Designing a nanobody against ribosomal protein L21

The binder covers a patch of strands and neighbouring loops on the 50S ribosomal protein L21 from Thermodesulfobium, a largely hydrophobic surface with a lysine and a glutamate set into it. Nothing here was measured: structures and binding effects are all computational predictions.

Target sequence: MVYVLKIRGKEFLAAPGDKIKVPFIEGLSVGEKFVVENALVFDEEPEIRTSNVETLVEGSGKERTVIAFKYRPKKGYRNKKGNRQKFTLLRVSKI

Starting nanobody: QVQLQESGGGLVQAGGSLRLSCAASGNISSDESMGWYRQAPGKEREFVAAIVLESFTHYADSVKGRFTISRDNAKNTVYLQMNSLKPEDTAVYYCASLFDGYWGQGTQVTVSS

Co-folded model of the target and the binder:
Amino acid sequence: MVYVLKIRGKEFLAAPGDKIKVPFIEGLSVGEKFVVENALVFDEEPEIRTSNVETLVEGSGKERTVIAFKYRPKKGYRNKKGNRQKFTLLRVSKI
Amino acid sequence: QVQLQESGGGLVQAGGSLRLSCAASGNISSDESMGWYRQAPGKEREFVAAIVLESFTHYADSVKGRFTISRDNAKNTVYLQMNSLKPEDTAVYYCASLFDGYWGQGTQVTVSS
């Protein structure tokens, strides 16, 4: 069995028990449950089903973003730190 | 808006092959989950194949081993390669986005014995 989760406009392939890193979701705390609605379910059946899939919030953070570098000598300064992309860690429920 | 346009349908003899294309335009992600469905006259629309992300695929039992779904994300196009065609494959074939519910207008595939 595998799910396809659509979260913040992106799709994620995950089995029950998997941990996924998704675009940051405001207002969630570690240990909170987050339900993904209308996930696609692929199992042994030929027809595609949908289901709500429960996840557990396991963390959040920022990751390093590869700096898109363009030569701009007169913009005052270059910010090599960039804006790091925020993420939320979700664990897909085994139940 | 998203527009899905199927092409590549036609008349083919049993045992032959066809390749369907589904071109997507508008505001749709190039890695959107996409599928093919078909509807024969007097029957309900049925699932044929799905592609998720780059390469995860799922097929109806009736087409496994004969049909292959694929995609070219640079062209926003999904393909259905149909081999070893049988008269029971005769239908209008539709492509669809699986999450957003967009459907194409369909392309007729007719397999003669």

Numbering is sequential along each chain, without an antibody scheme. The target's strands present V2, V4, K6, E11, L13, L40 and F42, with I48 on a loop. Every substitution is in the binder, and each step is made on, and compared with, the best design so far.

Binder S33, in CDR1, hydrogen-bonds to target E11, including through the backbone. Does S33W raise predicted binding?

Result: It doesn't; it lowers it sharply. No reliable bound arrangement emerges, probably because tryptophan is too bulky for this close polar contact.

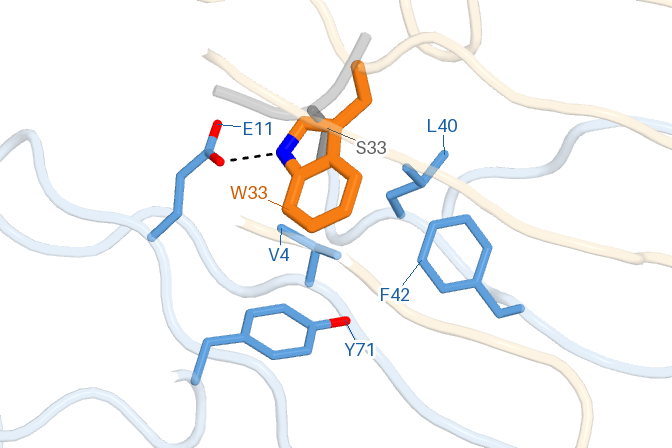
S33W near target V4, E11, L40 and F42, with the old side chain gray, the new one orange and the target's residues blue. These views use one predicted model apiece and draw its polar contacts as dashes; the text goes by what most predictions agree on, which may be fewer bonds.

Binder A50, in CDR2, only grazes target F42 and I48. Does A50V weaken the modelled interaction?

Result: No, it is essentially unaffected. Valine rests against both residues, but binder H58 loses its hydrogen bond to the backbone of target E45, so gains and losses may cancel. A50 stays.

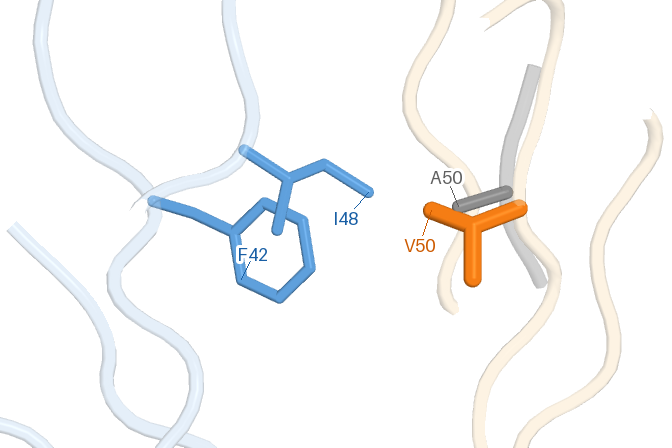
A50V with target F42 and I48.

Binder S33 bonds to target E11, F56 in CDR2 lies against target V2, L13 and F42, and F99 in CDR3 covers target V4, K6, E11 and L40. Should I prioritize S33K with F56Y and F99Y?

Result: No, deprioritize it; predicted binding falls steeply. The binder finds no dependable placement. A long lysine or the added hydroxyls could disturb the fit, but their effects cannot be separated.

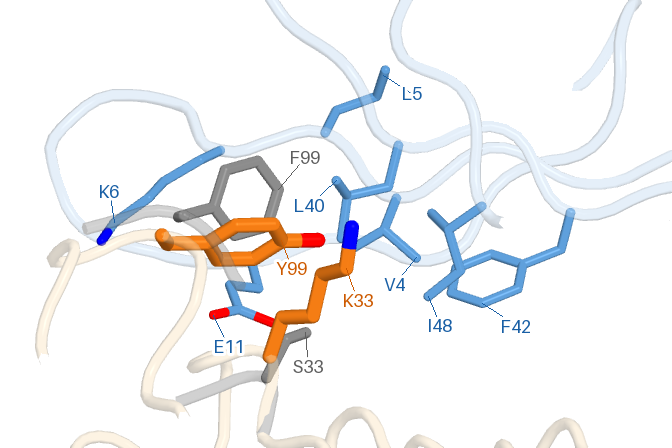
F99Y and S33K laid onto the earlier design's pose, near target V4, K6, E11 and L40.

Binder F56 covers target V2, L13 and F42, while F99 covers target V4, K6, E11 and L40. Is F56V with F99W harmful or helpful?

Result: Very harmful, the prediction suggests. V56 reaches only target L13, and W99 hydrogen-bonds to target E11 but leaves V4. The binder shifts, losing the salt bridge from its E32 to target K6 and the backbone bond from its S33 to E11. Either size change could be responsible.

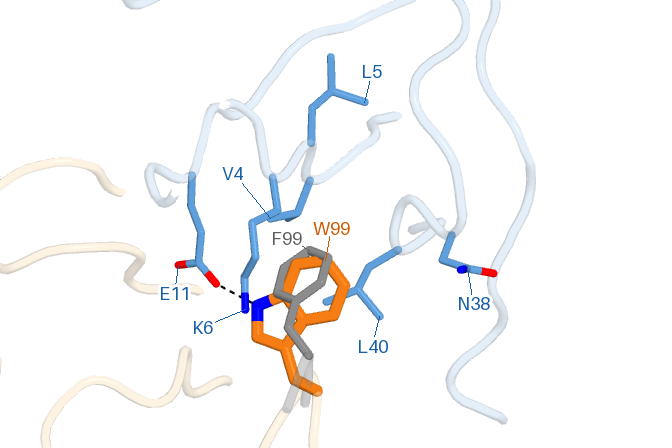
F99W with target V4, K6, E11 and L40.

Binder E32, in CDR1, forms a salt bridge with target K6 but sits near the like-charged target E11. Binder F56 rests on target V2, L13 and F42. Would you keep the E32T and F56W variant or drop it?

Result: Keep it; predicted binding improves, making this the best design so far. T32 hydrogen-bonds to target E11, and W56 retains phenylalanine's partners. Binder V52 and L53 gain target L13 and binder L98 gains target I48, though binder H58 loses its bonds to the target backbone. Relieved repulsion and a broader ring may both contribute.

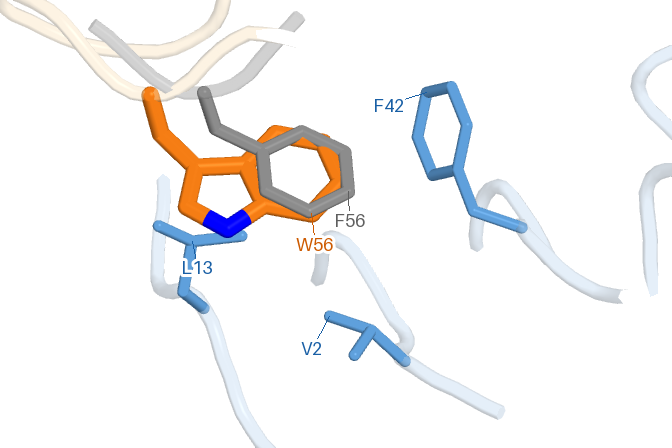
F56W with target V2, L13 and F42.

Binder S29, in CDR1, has no lasting contact, S33 bonds to target E11, and L53, in CDR2, leans on target E11 and L13. If S29D, S33T and L53V were the only differences, would predicted binding remain the same?

Result: Yes, about the same. T33 keeps the E11 bonds and adds target L40, while D29 just brushes target G9. V53 scarcely reaches leucine's partners, and the contacts of binder V52 with target L13 and binder L98 with target I48 lapse, perhaps offsetting the gain. None is carried forward.

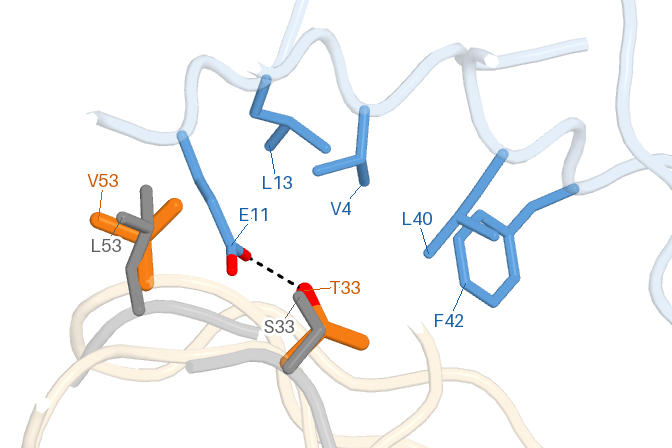
S33T and L53V with target E11, L13 and L40.

Binder V52, in CDR2, sits against target V4, L13 and F42. Does V52A raise predicted binding?

Result: It doesn't; binding is roughly flat. Alanine keeps only a faint touch on target V4, which suggests that valine's packing contributes little. V52 stays.

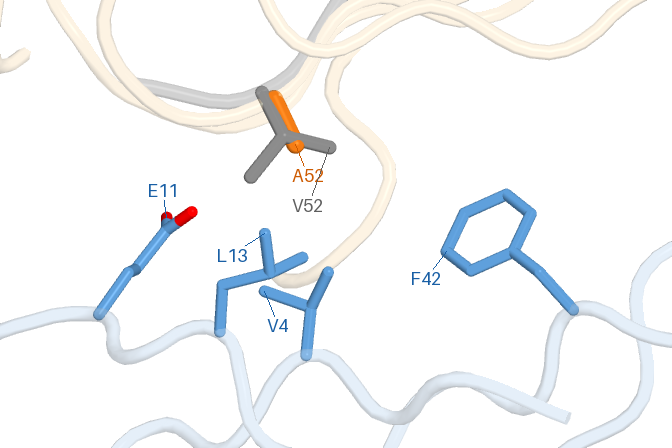
V52A with target V4, L13 and F42.

Binder S33 holds target E11 through backbone and side-chain hydrogen bonds. Does S33N weaken the modelled interaction?

Result: Yes, it weakens it greatly. Asparagine still bonds to E11, but the backbone bond disappears, along with binder T32's bond to E11 and binder D100's salt bridge to target K6. Binder D31 also comes near the like-charged E11. Even a modestly longer side chain appears to displace this network.

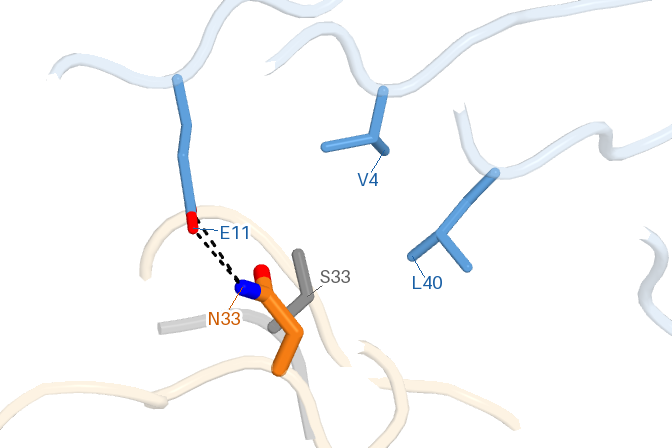
S33N with target V4, E11 and L40.

Binder L98, in CDR3, touches target L40 and I48. Should I prioritize L98E?

Result: No, deprioritize it; predicted binding falls. Glutamate keeps L40 but loses I48, and its charge is probably costly beside these hydrophobic side chains.

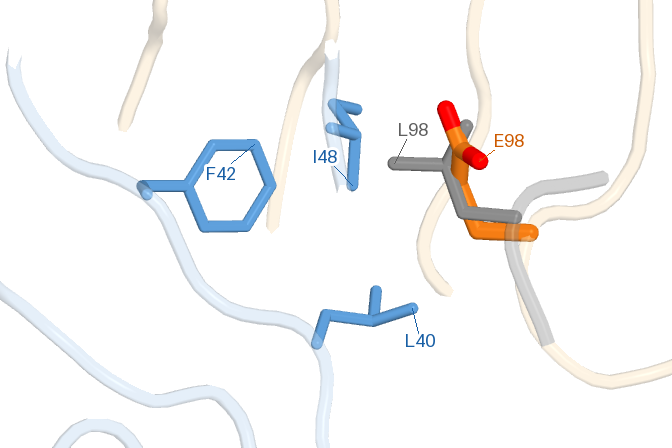
L98E with target L40, F42 and I48.

Binder F99 spans target V4, K6, E11 and L40. Is F99N harmful or helpful?

Result: Very harmful, according to the prediction, which no longer settles on a convincing complex. A small amide probably cannot replace a ring that covers both hydrophobic residues and the nonpolar stems of the charged ones.

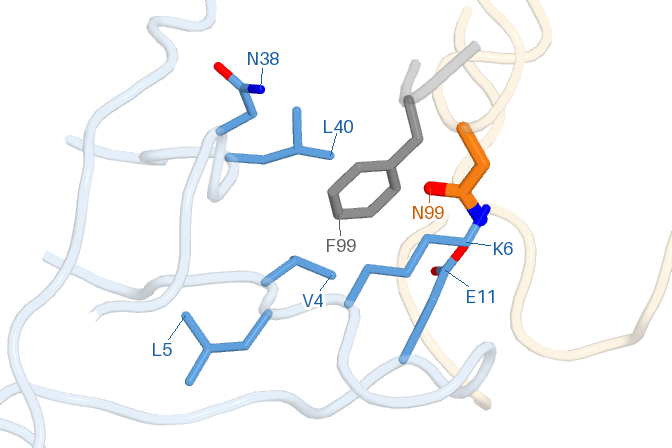
F99N laid onto the earlier design's pose, near target V4, K6, E11 and L40.

Binder S33 bonds to target E11, and L53 contacts target E11 and L13. Would you keep a variant with just S33T and L53V, or drop it?

Result: Either way; predicted binding hardly shifts. T33 adds target L40, but V53 keeps only E11, and binder V52 and L98 lose target L13 and I48 respectively. The trade looks even, as it does with S29D included, and the pair is set aside.

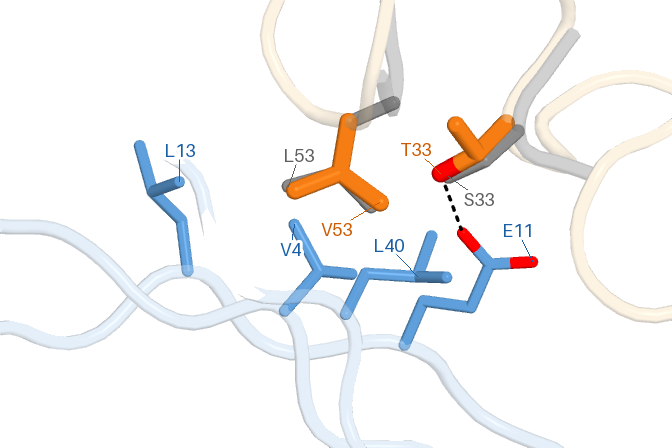
S33T and L53V with target V4, E11, L13 and L40.

Binder W56 lies across target V2, L13 and F42. If W56Y were the only difference, would predicted binding remain the same?

Result: No, it would decrease. Tyrosine touches the same residues, so the contacts alone don't explain the drop. Its smaller ring and polar hydroxyl may suit this hydrophobic patch less well.

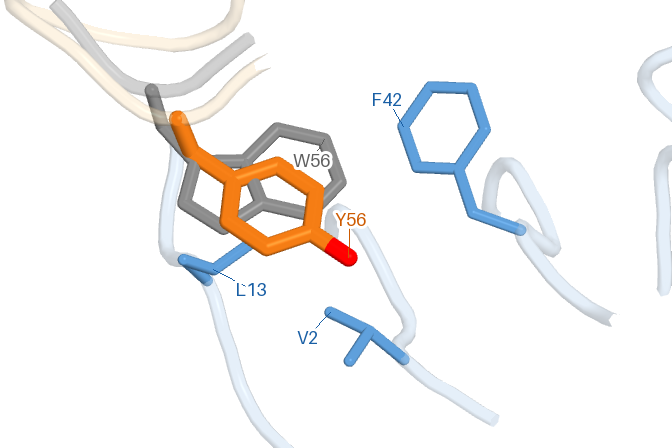
W56Y with target V2, L13 and F42.

In CDR2, binder V52 contacts target V4, L13 and F42, L53 contacts target E11 and L13, and E54 has no stable partner. Does combining V52A, L53V and E54R raise predicted binding?

Result: It does, and all three enter the best design so far. A52 only skims target V4, while V53 meets target F12 as well as E11 and L13. R54 finds no stable partner either. Smaller side chains may let the loop settle, or the charge reversal may act at a distance. V52A alone is neutral, and no single substitution can be credited.

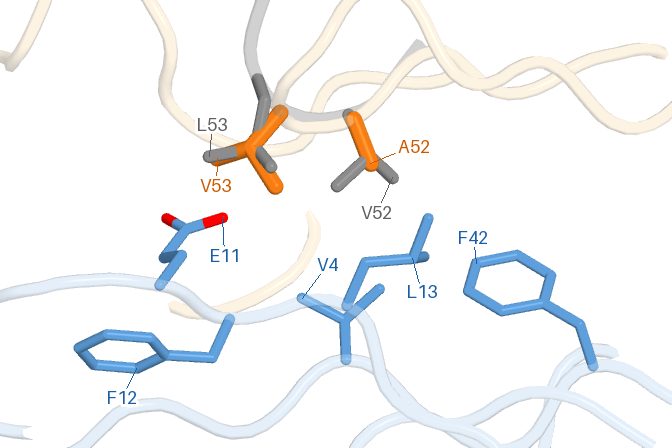
L53V and V52A with target V4, E11, F12, L13 and F42.

Binder V53 rests on target E11, F12 and L13, L98 on target L40 and I48, and F99 on target V4, K6, E11 and L40. Does V53I with L98I and F99L weaken the modelled interaction?

Result: Yes, severely. I53 keeps only L13, I98 only L40, and L99 only K6 and L40. New contacts elsewhere, including binder A52 on target F42, do not compensate. All three remain hydrophobic, so shape seems to matter, though which change costs most is unclear.

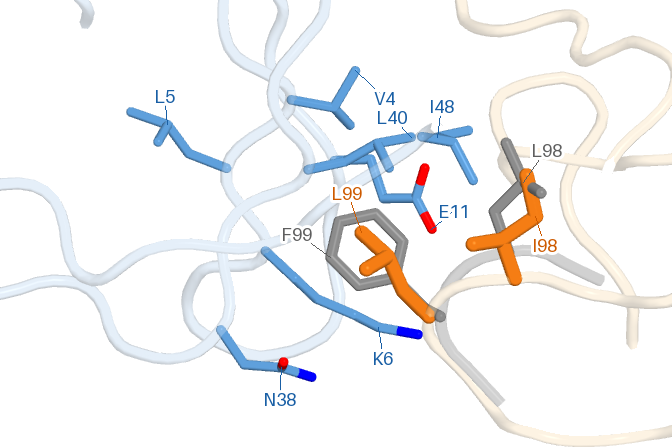
F99L and L98I with target V4, K6, E11, L40 and I48.

Binder T32 hydrogen-bonds to target E11, V53 touches target E11, F12 and L13, and F99 covers target V4, K6, E11 and L40. Should I prioritize T32H with V53K and F99W?

Result: No, deprioritize it; predicted binding drops heavily, and no trustworthy docking remains. Larger side chains may together crowd target E11, but none is tested alone.

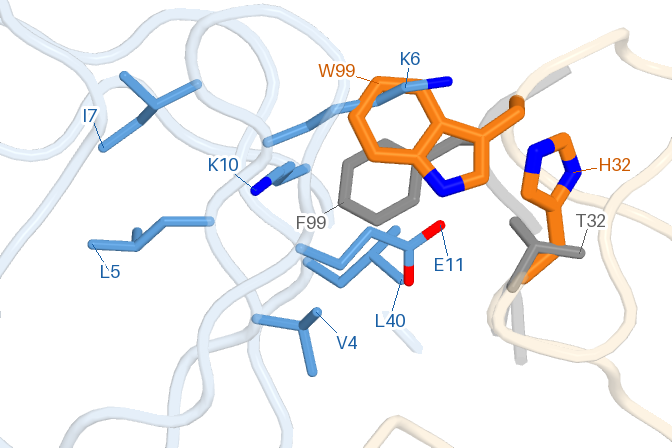
F99W and T32H laid onto the earlier design's pose, near target K6, E11 and L40.

Binder V53 sits on target E11, F12 and L13, and H58, in CDR2, on target F42. Is V53Y with H58F harmful or helpful?

Result: Markedly harmful, in the prediction. Y53 loses target F12, while F58 keeps F42 and adds target D43. These small changes hardly explain so large a fall, although tyrosine may be too bulky here.

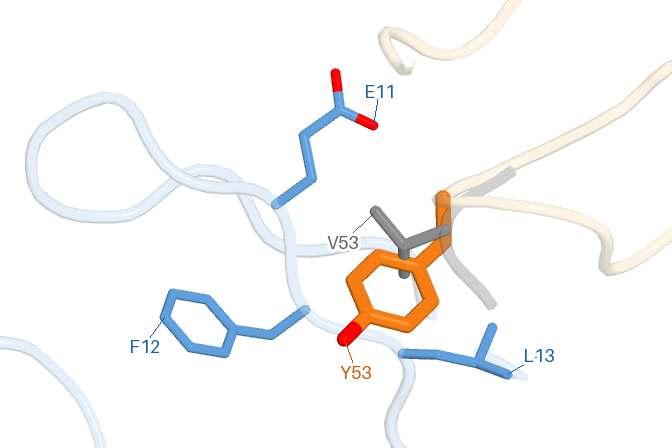
V53Y with target E11, F12 and L13.

Binder S33 still makes its hydrogen bonds to target E11. Would you keep S33T on its own or drop it?

Result: Keep it; predicted binding improves, and this becomes the best design so far. Threonine preserves the bonds and reaches target L40, probably through its extra methyl, although binder L98 loses target I48. The earlier neutral combinations containing S33T suggest that its benefit depends on its neighbours.

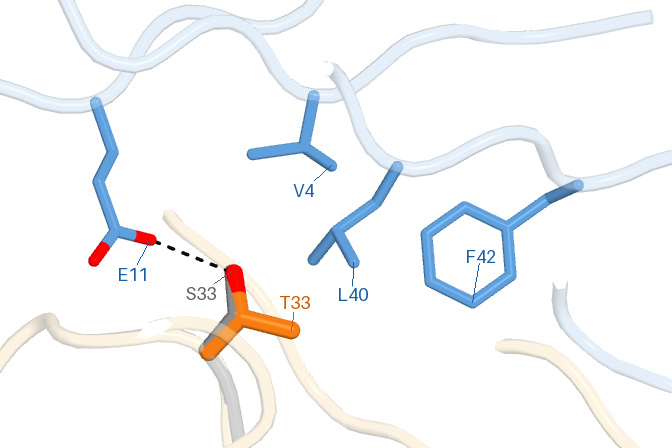
S33T with target V4, E11, L40 and F42.

Binder T33 bonds to target E11 and nestles against target L40. If T33H were the only difference, would predicted binding remain the same?

Result: No, it would decrease sharply, leaving no credible bound position. Like tryptophan and asparagine, histidine seems too large for a site suited to a compact hydroxyl side chain.

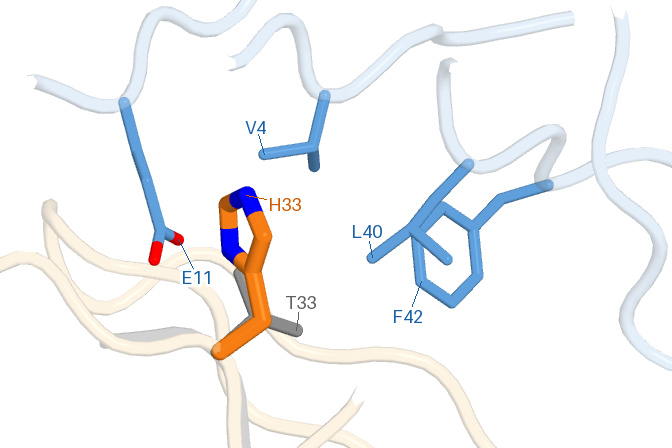
T33H laid onto the earlier design's pose, near target V4, E11, L40 and F42.

The best design overall carries E32T, S33T, V52A, L53V, E54R and F56W. It is predicted to bind far better than the start, with a confidently modelled interface.

Final sequence: QVQLQESGGGLVQAGGSLRLSCAASGNISSDTTMGWYRQAPGKEREFVAAIAVRSWTHYADSVKGRFTISRDNAKNTVYLQMNSLKPEDTAVYYCASLFDGYWGQGTQVTVSS

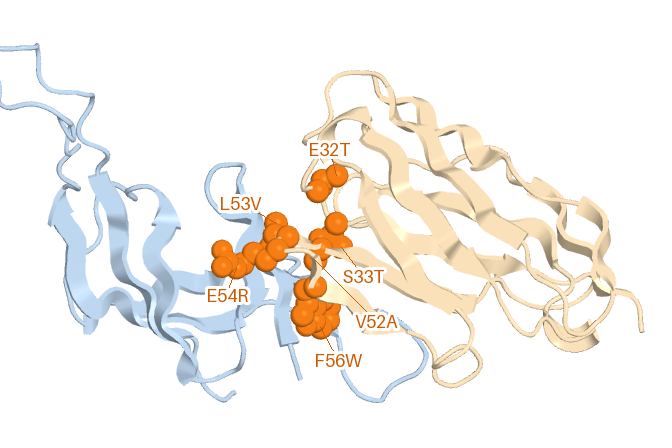
The whole final complex, with the target pale blue, the binder pale orange and the side chains that differ from the start as orange spheres.

What does this target want from a binder? The predictions favor small hydroxyl side chains at binder 32 and 33, hydrogen-bonding to target E11, with T33 also touching target L40. They favor phenylalanine at binder 99 across target V4, K6, E11 and L40, beside binder D100's salt bridge to K6. Tryptophan suits binder 56, over target V2, L13 and F42, and leucine suits binder 98, against target L40. Compact V53 fits target E11, F12 and L13, though its benefit appears only together with A52 and R54. Binder A50 and H58 on target F42, and framework F47 on target I48, complete the interface.

The predictions argue against anything larger than threonine at binder 33, glutamate at 98, asparagine at 99 and tyrosine in place of W56. Other replacements of F99 and larger replacements of V53 also fare badly, but are tested only in combinations.